The starting design is a nanobody set against an ArsR/SmtB family transcription factor from Facklamia lactis. Its three CDR loops and part of its framework rest on a patch of target helices and adjoining loops.

Target sequence: MNYEKLSDTLKSIADPNRLQIIELLSCGGLKACEILEFFNFSQPTLSYHMKVLCSEDLVHKSKEGRWIFYTLNEDKIAEIDSHLHQIFTKDKDHCLCDPIIKQRKKEKSND

Starting nanobody: QVQLVESGGGLVQPGRSLRLSCAASGYEDIIAAMAWYRQAPGKQRELVASILRLGRTAYADSVKGRFTISRDNGKNTVYLQMNSLKPEDTAVYYCNVKIKKYWGQGTQVTVSS

A model of the two together, with the target as the first chain:
């Protein structure tokens, strides 16, 4: 995965409804009708959101008899989570400012 | 694995209030979706109210304005405040987590004179 692909994936989840759909699916695979119980939108609207999520490989669609099921791609979710965690983590050990700040304090107090 | 402990049901007169609670245990993370369902005799189980981790709620039309769902994420506990109770609210109320996967044993709510 690169920054461009990660950005495309993040854009697909940057929607309040799609964030909530992903959170619902963390409970396990769900039928379309079960997802709809938690939203005020229509089945065509759900289908649109699921197409967006499937296109970024975040959600897998499968058919079992007459039912359509959606499941999270847990490997993809874990990959994104890891990249975001690394991006958001402050790297105190490589902060150049800390040595410079300590040196400036020492010089000021000697004066 | 998940264990659900329900409380708060009972017999009440019309117009009174009850508060149901359900604590989930045996689960390490904050539960994403919690809900209350109910089943009256001879009827199918129906969703009463649901709540997501960050507070999105949904209600059956028959209870909007009278019932309020809430949760305490630190305790993985879901509550149902039932105000202005009517005889048609009489049912067994079931706590549900993980969207129809784990169910409590149910608590009876009876509204009658």
């Amino acid at each position: 995965m690169n920054y461009e692909k990660l950005s495309d994936t993040l854009k697909s989840i940057a929607d309040p409804n799609r964030l909530q759909i992903i959170e619902l699916l963390s409970c396990g695979g769900l039928k379309a009708c079960e997802i709809l119980e938690f939203f005020n939108f229509s089945q065509p609207t759900l289908s649109y959101h699921m197409k967006v999520l499937c296109s970024e490989d975040l959600v897998h669609k499968s058919k079992e008899g007459r039912w359509i099921f959606y499941t999270l791609n847990e490997d993809k979710i874990a990959e994104i989570d890891s990249h975001l965690h690394q991006i958001f983590t402050k790297d105190k050990d490589h902060c150049l400012c800390d040595p410079i700040i300590k040196q400036r304090k020492k010089e000021k107090s000697n004066d | 694995q998940v264990q659900l402990v329900e409380s708060g049901g009972g017999l009440v007169q019309p117009g009174r209030s009850l508060r149901l609670s359900c604590a989930a245990s045996g689960y390490e993370d904050i539960i994403a979706a919690m809900a209350w369902y109910r089943q009256a005799p001879g009827k199918q189980r129906e969703l009463v109210a649901s709540i997501l981790r960050l507070g999105r709620t949904a209600y059956a039309d028959s209870v909007k304005g009278r019932f309020t769902i809430s949760r305490d994420n630190g305790k993985n506990t879901v509550y149902l405040q039932m105000n202005s109770l009517k005889p048609e609210d009489t049912a067994v109320y079931y706590c549900n987590v993980k969207i129809k996967k784990y169910w409590g044993q149910g608590t009876q709510v009876t509204v009658s004179s």

Every structure and outcome here is predicted, and none comes from measurement. Numbering runs sequentially along each chain and follows no antibody scheme.

Binder Ile99 lies against a hydrophobic group of target residues: Leu24, Cys27, Leu30 and Phe38. Around it, binder Arg53 and Lys100 form salt bridges with target Glu23 and Glu37, respectively, while binder Leu52 and Arg56 meet target Gln20. Each variant edits the nanobody and is compared with the working design, the best so far, which is initially this one.

The first variant combines Ala58Tyr in CDR2 with Lys100Glu in CDR3. Ala58 grazes target Glu37 and Phe38, and Lys100 pairs with that same glutamate. The calculation disfavors the variant and gives no reliable pose. Placing one carboxylate near another probably turns attraction into repulsion, though the bulky tyrosine may contribute.

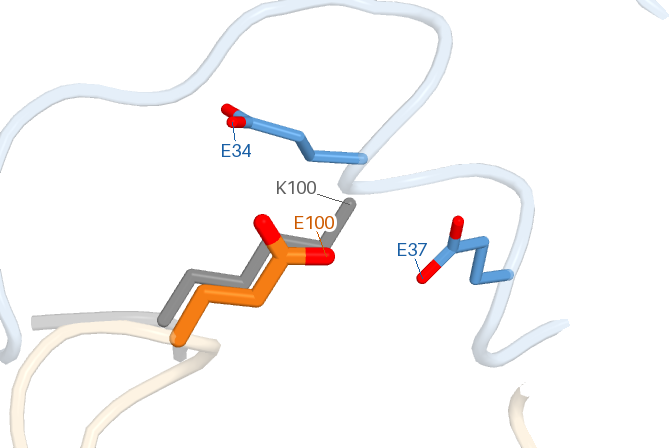
Lys100Glu is shown near target Glu34 and Glu37, with the old side chain gray, the new one orange and target residues blue. Throughout, dashed lines are the polar contacts of just the one model drawn; only those that persist from model to model count as bonds in the text.

Next come Arg56Gln in CDR2 and Ile99Ser in CDR3. Arg56 hydrogen-bonds to target Asn17 and Gln20 and leans on target Phe39, while Ile99 covers the hydrophobic group. Predicted binding is about unchanged, and the edits are not kept. Gln56 still rests on target Gln20, but Ser99 only brushes target Cys27 and Leu30. The contacts do not explain why these losses cost so little.

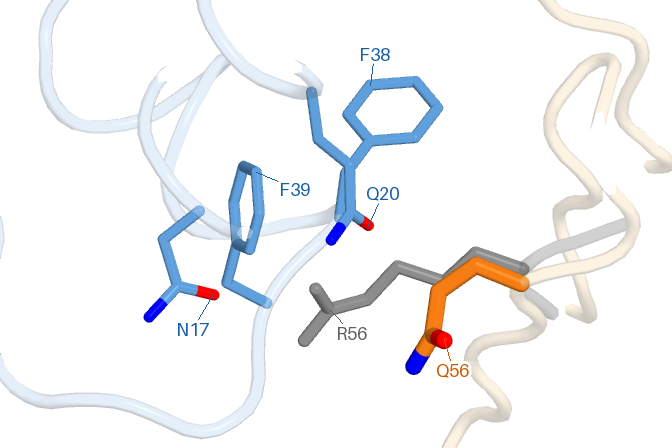
Arg56Gln appears with target Asn17, Gln20, Phe38 and Phe39.

Leu52Tyr changes a CDR2 residue lying on target Gln20, and Lys101Asn changes a CDR3 residue that scarcely reaches target Cys27. The predicted effect is negative. No dependable pose emerges, but since Lys101 makes so little contact, a poor fit of tyrosine is a reasonable suspicion.

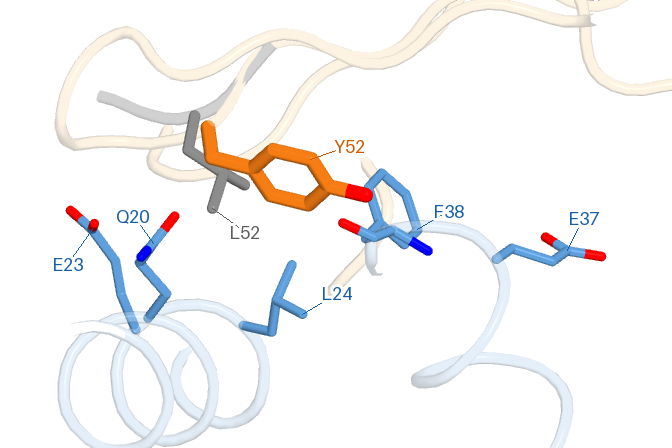
Leu52Tyr is overlaid on the earlier pose, among target Gln20, Glu23, Leu24 and Phe38.

Leu52Asn and Arg53Val alter CDR2 neighbors that contact target Gln20 and Glu23, respectively. Together they are predicted to diminish binding, and the nanobody cannot be placed with confidence. Asparagine offers less nonpolar surface than leucine, and valine cannot form a salt bridge, so either edit could be responsible.

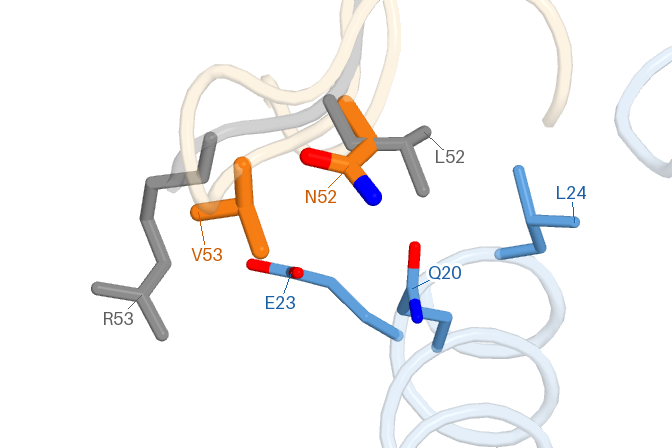
Leu52Asn and Arg53Val are laid onto the earlier pose beside target Gln20, Glu23 and Leu24.

Leu52Gln and Arg53Tyr replace the same partners of target Gln20 and Glu23. This pair is computed to be unfavorable, with an uncertain pose. Again a polar amide replaces leucine just as a positive charge disappears, and the two possible costs cannot be separated.

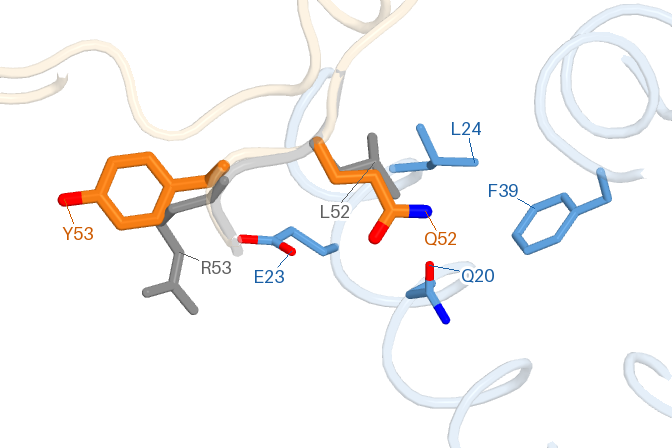
Leu52Gln and Arg53Tyr are superimposed on the earlier pose with target Gln20, Glu23, Leu24 and Phe39.

Another variant joins Arg56Gln to Ile99Pro, changing the hydrogen-bond donor to target Asn17 and Gln20 and the residue over the hydrophobic group. The predicted effect is roughly neutral, so the working design stands. Gln56 lies on target Gln20 and Pro99 on target Cys27. Elsewhere, binder Ala33 and Leu52 gain contact with target Phe38, and binder Ser50 hydrogen-bonds to the backbone of target Glu37. These gains may offset the losses.

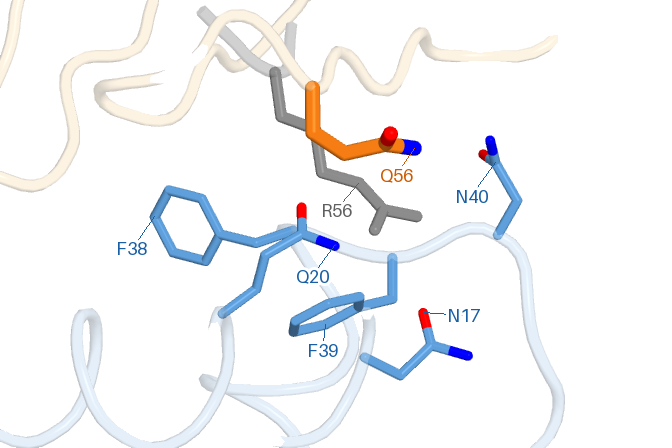
Arg56Gln is drawn with target Asn17, Gln20, Phe38, Phe39 and Asn40.

Ala33Arg in CDR1 comes with Lys98Arg in CDR3. Both original residues lightly touch target Cys27, and Ala33 also skims target Leu24. The variant is disfavored by the calculation and has no trustworthy pose. A long, charged side chain at position 33 plausibly suits these nonpolar surroundings poorly, although the milder edit at 98 may also matter.

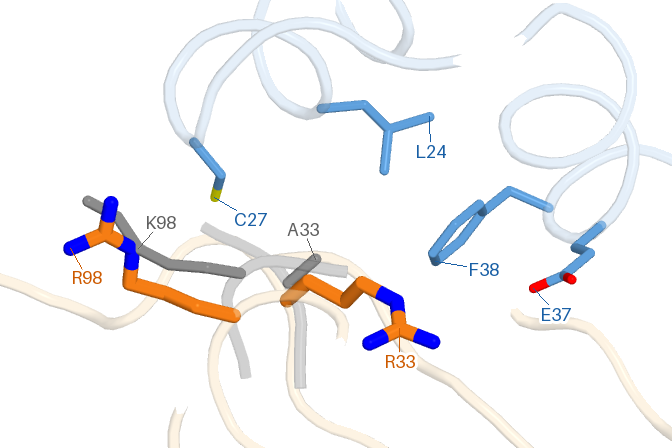
Ala33Arg and Lys98Arg are shown with target Leu24, Cys27, Glu37 and Phe38.

Leu52Pro and Ile99Val change the residues resting on target Gln20 and on the hydrophobic group, respectively. The edits are predicted to diminish binding, and the pose is unresolved. Proline restricts the backbone and may distort CDR2, while valine trims just one carbon from isoleucine.

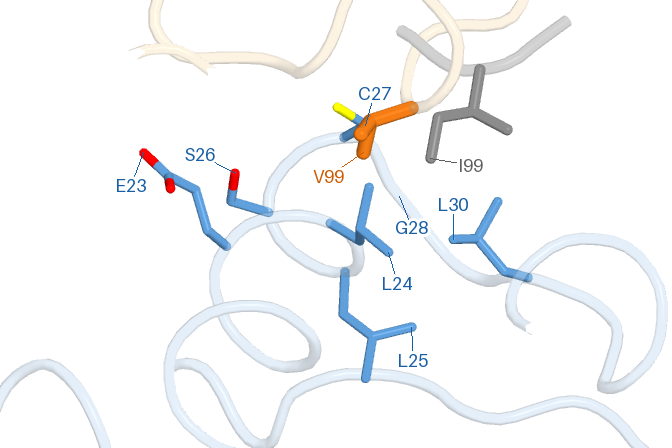
Ile99Val is overlaid on the earlier pose near target Leu24, Cys27 and Leu30.

Ala58Asn is then paired with Ile99Val. Ala58 hardly reaches target Glu37 and Phe38, whereas Ile99 is well engaged with the hydrophobic group. The calculation favors this variant, which becomes the working design. Asn58 hydrogen-bonds to the backbone of target Glu37 and lies against target Phe38, and Val99 retains target Cys27, Leu30 and Phe38. The amide's added reach is a likely source of the gain, though neither edit is tested alone. Because the preceding variant also carries Val99, suspicion there falls on Pro52.

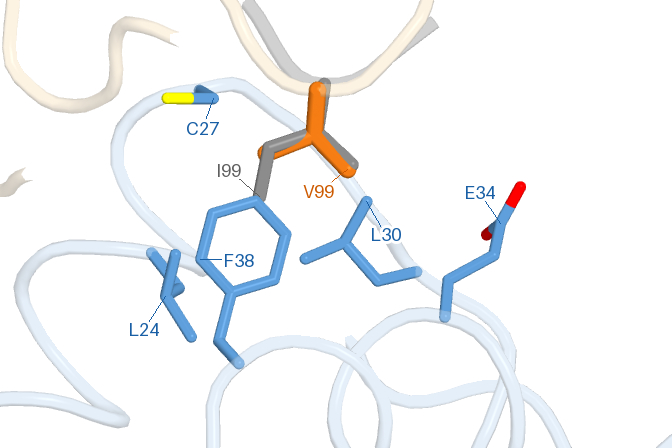
Ile99Val appears among target Leu24, Cys27, Leu30, Glu34 and Phe38.

Ser50Asp and Arg53His both fall in CDR2. Ser50 sits against target Phe38, and Arg53 now holds target Glu23 through a backbone hydrogen bond as well as the salt bridge. The predicted effect is strongly negative, with no reliable pose. Aspartate may be costly to bury against an aromatic ring near target Glu37, and mostly neutral histidine is unlikely to preserve the salt bridge.

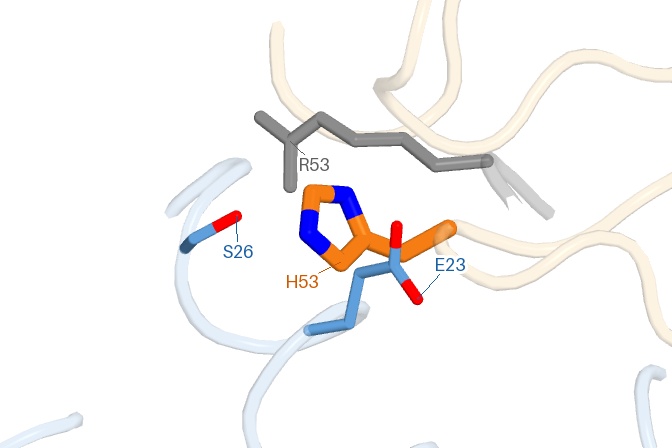
Arg53His is laid onto the earlier pose beside target Glu23 and Ser26.

Leu52Lys and Asn58Gly replace a leucine now touching target Gln20 and Leu24 and the asparagine bonded to the backbone of target Glu37. The pair is computed to be highly unfavorable, and its placement is uncertain. Glycine has no side chain to do the asparagine's work, and lysine probably brings charge to a spot that prefers a hydrophobic residue.

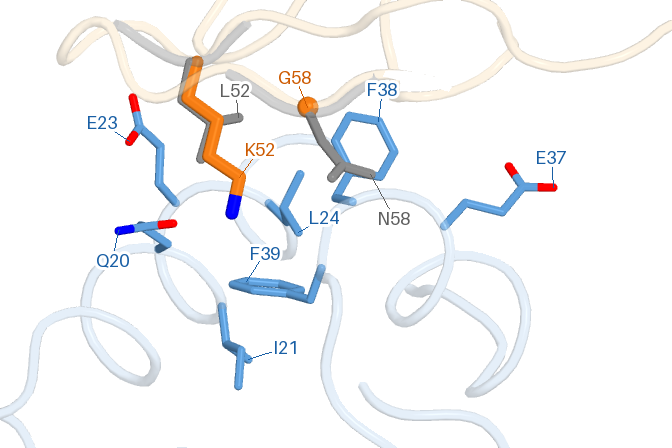
Leu52Lys and Asn58Gly are superimposed on the earlier pose with target Gln20, Leu24, Glu37 and Phe38.

Arg53Met changes the partner of target Glu23, while Val99Arg changes the residue on target Cys27, Leu30 and Phe38. The calculation heavily disfavors the combination and yields no dependable pose. A likely reading is that positive charge leaves a site with an acidic partner and arrives at a largely nonpolar one.

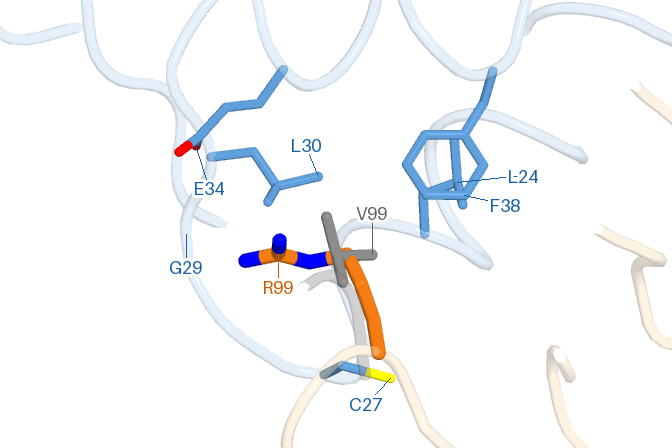
Val99Arg is drawn with target Leu24, Cys27, Leu30, Glu34 and Phe38.

Leu52Tyr and Val99Met enlarge two side chains, the first lying on target Gln20 and Leu24, the second on target Cys27, Leu30 and Phe38. They are predicted to diminish binding sharply. Without a credible pose the cause stays open: methionine may be too long, or the tyrosine may be poorly accommodated.

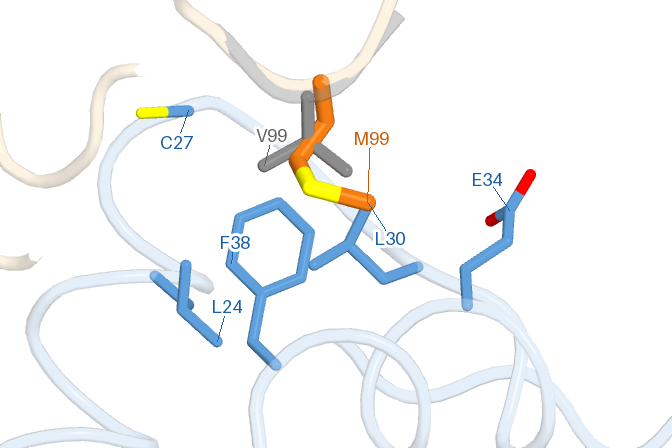
Val99Met is shown among target Leu24, Cys27, Leu30, Glu34 and Phe38.

Ala33Leu and Leu52Phe also enlarge two side chains. Ala33 only skims target Leu24, Cys27 and Phe38, while Leu52 rests on target Gln20 and Leu24. The predicted effect is positive, and both edits enter the working design. Leu33 reaches target Phe38, and Phe52 lies on target Gln20. Binder Ala32, Leu47 and Val99 gain contact with target Glu23, Phe38 and Leu24, respectively, although binder Arg53 loses its backbone hydrogen bond. The added nonpolar bulk probably fills the interface better, but the credit belongs to the pair.

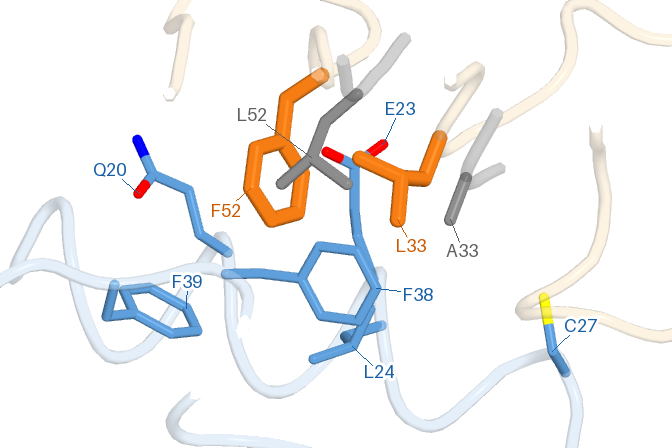
Leu52Phe and Ala33Leu appear with target Gln20, Glu23, Leu24, Cys27 and Phe38.

Ser50Tyr and Lys100Arg alter the small residue against target Phe38 and the salt-bridge partner of target Glu37. The variant is computed to be very unfavorable. Yet Tyr50 contacts target Phe38 and hydrogen-bonds to its backbone, and Arg100 bridges to target Glu34 and Glu37. Elsewhere, binder Asn58 loses its hydrogen bond, and binder Arg53 trades its salt bridge for a backbone hydrogen bond. The large ring may shift CDR2, so attractive local contacts need weighing against changes across the interface.

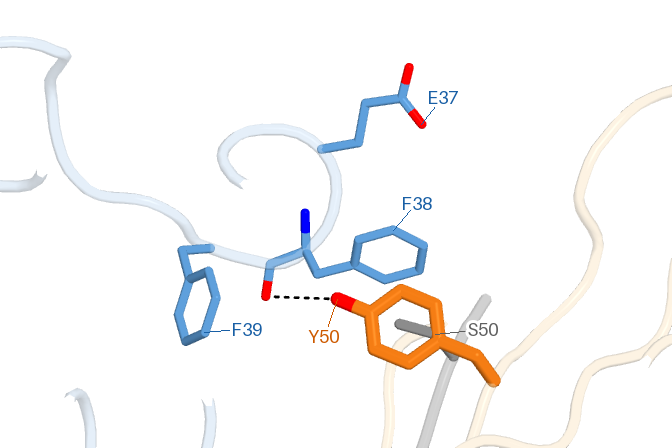
Ser50Tyr is drawn beside target Glu37, Phe38 and Phe39.

Ala32His in CDR1 comes with Lys98Gln in CDR3. Ala32 rests on target Glu23, and Lys98 now lies against target Cys27. These edits are predicted to boost binding and are carried forward. His32 hydrogen-bonds to target Glu23 and extends over target Ser26 and Cys27, while Gln98 keeps the lysine's contact. Binder Phe52 also reaches target Glu23 as binder Arg53 draws away from it. Histidine's polar ring plausibly helps by supplying both a hydrogen bond and a broader surface, though Gln98 may share in the gain.

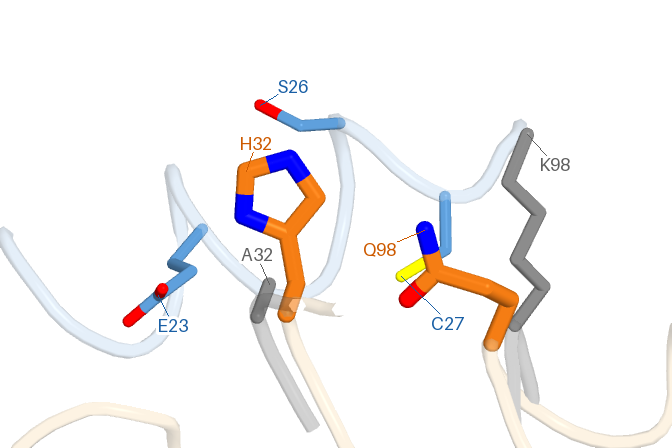
Ala32His and Lys98Gln are shown with target Glu23, Ser26 and Cys27.

Leu33Arg replaces a residue on target Leu24 and Phe38, and Phe52Tyr adds a hydroxyl to the ring on target Gln20, Glu23 and Leu24. The calculation strongly disfavors the variant, leaving its pose in doubt. Both substitutions have appeared in other disfavored pairs, which suggests that these positions prefer wholly nonpolar side chains.

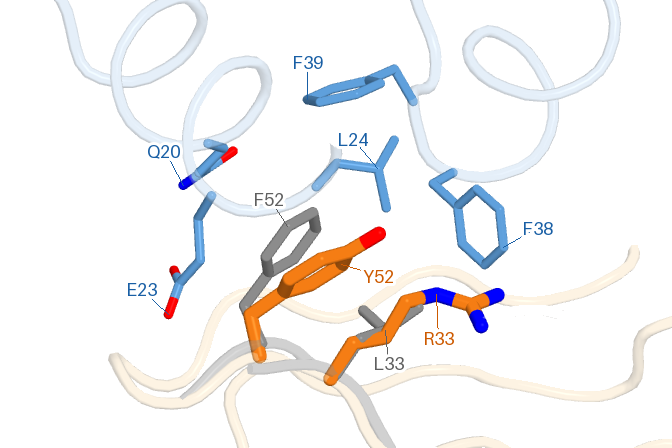
Phe52Tyr and Leu33Arg are overlaid on the earlier pose with target Gln20, Glu23, Leu24 and Phe38.

Ser50Asp changes the serine against target Phe38, while Phe52Leu restores the original residue in place of the ring on target Gln20, Glu23 and Leu24. The predicted effect is large and negative, and no reliable pose results. Leucine is tolerated in earlier working designs, so aspartate is the likelier cause, although losing the ring may add to the cost.

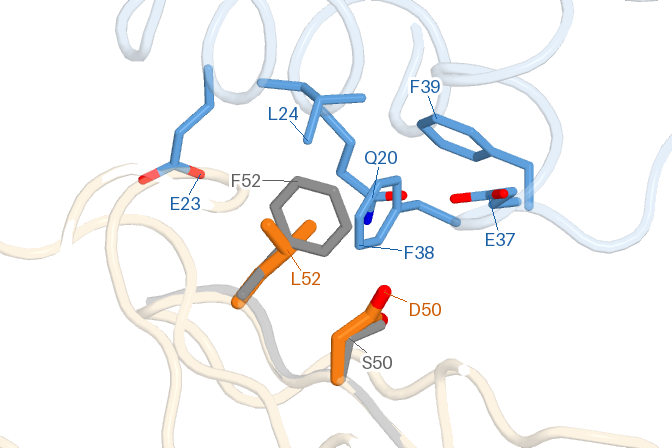
Phe52Leu and Ser50Asp are laid onto the earlier pose near target Gln20, Leu24, Glu37 and Phe38.

Ser50Pro and Arg53Tyr replace the serine on target Phe38 and an arginine that now only grazes target Glu23. Computed binding stays about level, and the edits are not adopted. Pro50 keeps the serine's contact, and Tyr53 makes a backbone hydrogen bond to target Glu23. Binder Asn58 loses its hydrogen bond and its contact with target Phe38, and binder Phe52 leaves target Leu24. Arg53 may be dispensable once His32 engages the glutamate, but why the other losses are tolerated is unclear.

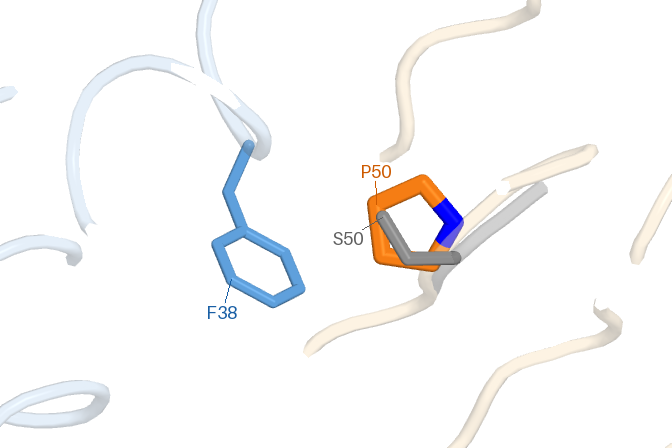
Ser50Pro appears beside target Phe38.

The best design overall carries Ala32His, Ala33Leu, Leu52Phe, Ala58Asn, Lys98Gln and Ile99Val. The calculation favors it over the start by a wide margin and models its interface with confidence.

Final nanobody: QVQLVESGGGLVQPGRSLRLSCAASGYEDIIHLMAWYRQAPGKQRELVASIFRLGRTNYADSVKGRFTISRDNGKNTVYLQMNSLKPEDTAVYYCNVQVKKYWGQGTQVTVSS

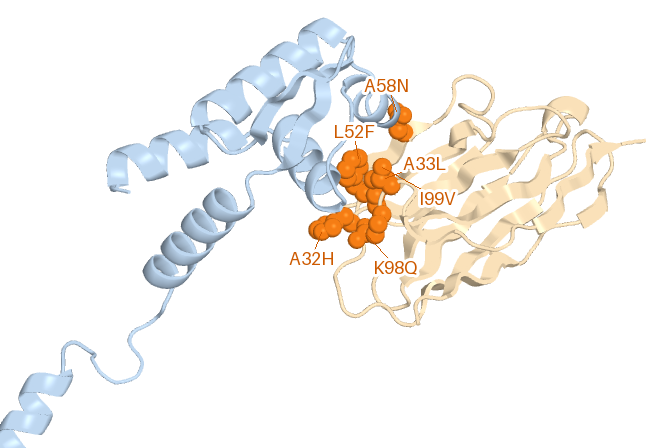
The whole final complex shows the target in pale blue and the binder in pale orange, with side chains that differ from the start as orange spheres.

For this target, the predictions favor a nonpolar center bordered by hydrogen bonds. Binder Leu33, Phe52 and Val99 together cover target Leu24, Cys27, Leu30 and Phe38, supported by framework Leu47, Gln98 and a compact, uncharged residue at position 50. At the border, the binder offers polar side chains: His32 for target Glu23, Asn58 for the backbone of target Glu37, and Arg56 for target Gln20, though glutamine appears tolerable at 56.

Since the edits come in pairs, advice on any single position is an inference. On the binder, the predictions argue against arginine at 33, aspartate or tyrosine at 50, and proline or polar side chains at 52, even tyrosine. They also discourage long side chains at 99, where smaller ones are accepted, and charge reversal at 100. They favor keeping a partner for target Glu23, whether Arg53 or His32, while filling the center with hydrophobic side chains that fit and keeping charge out of it.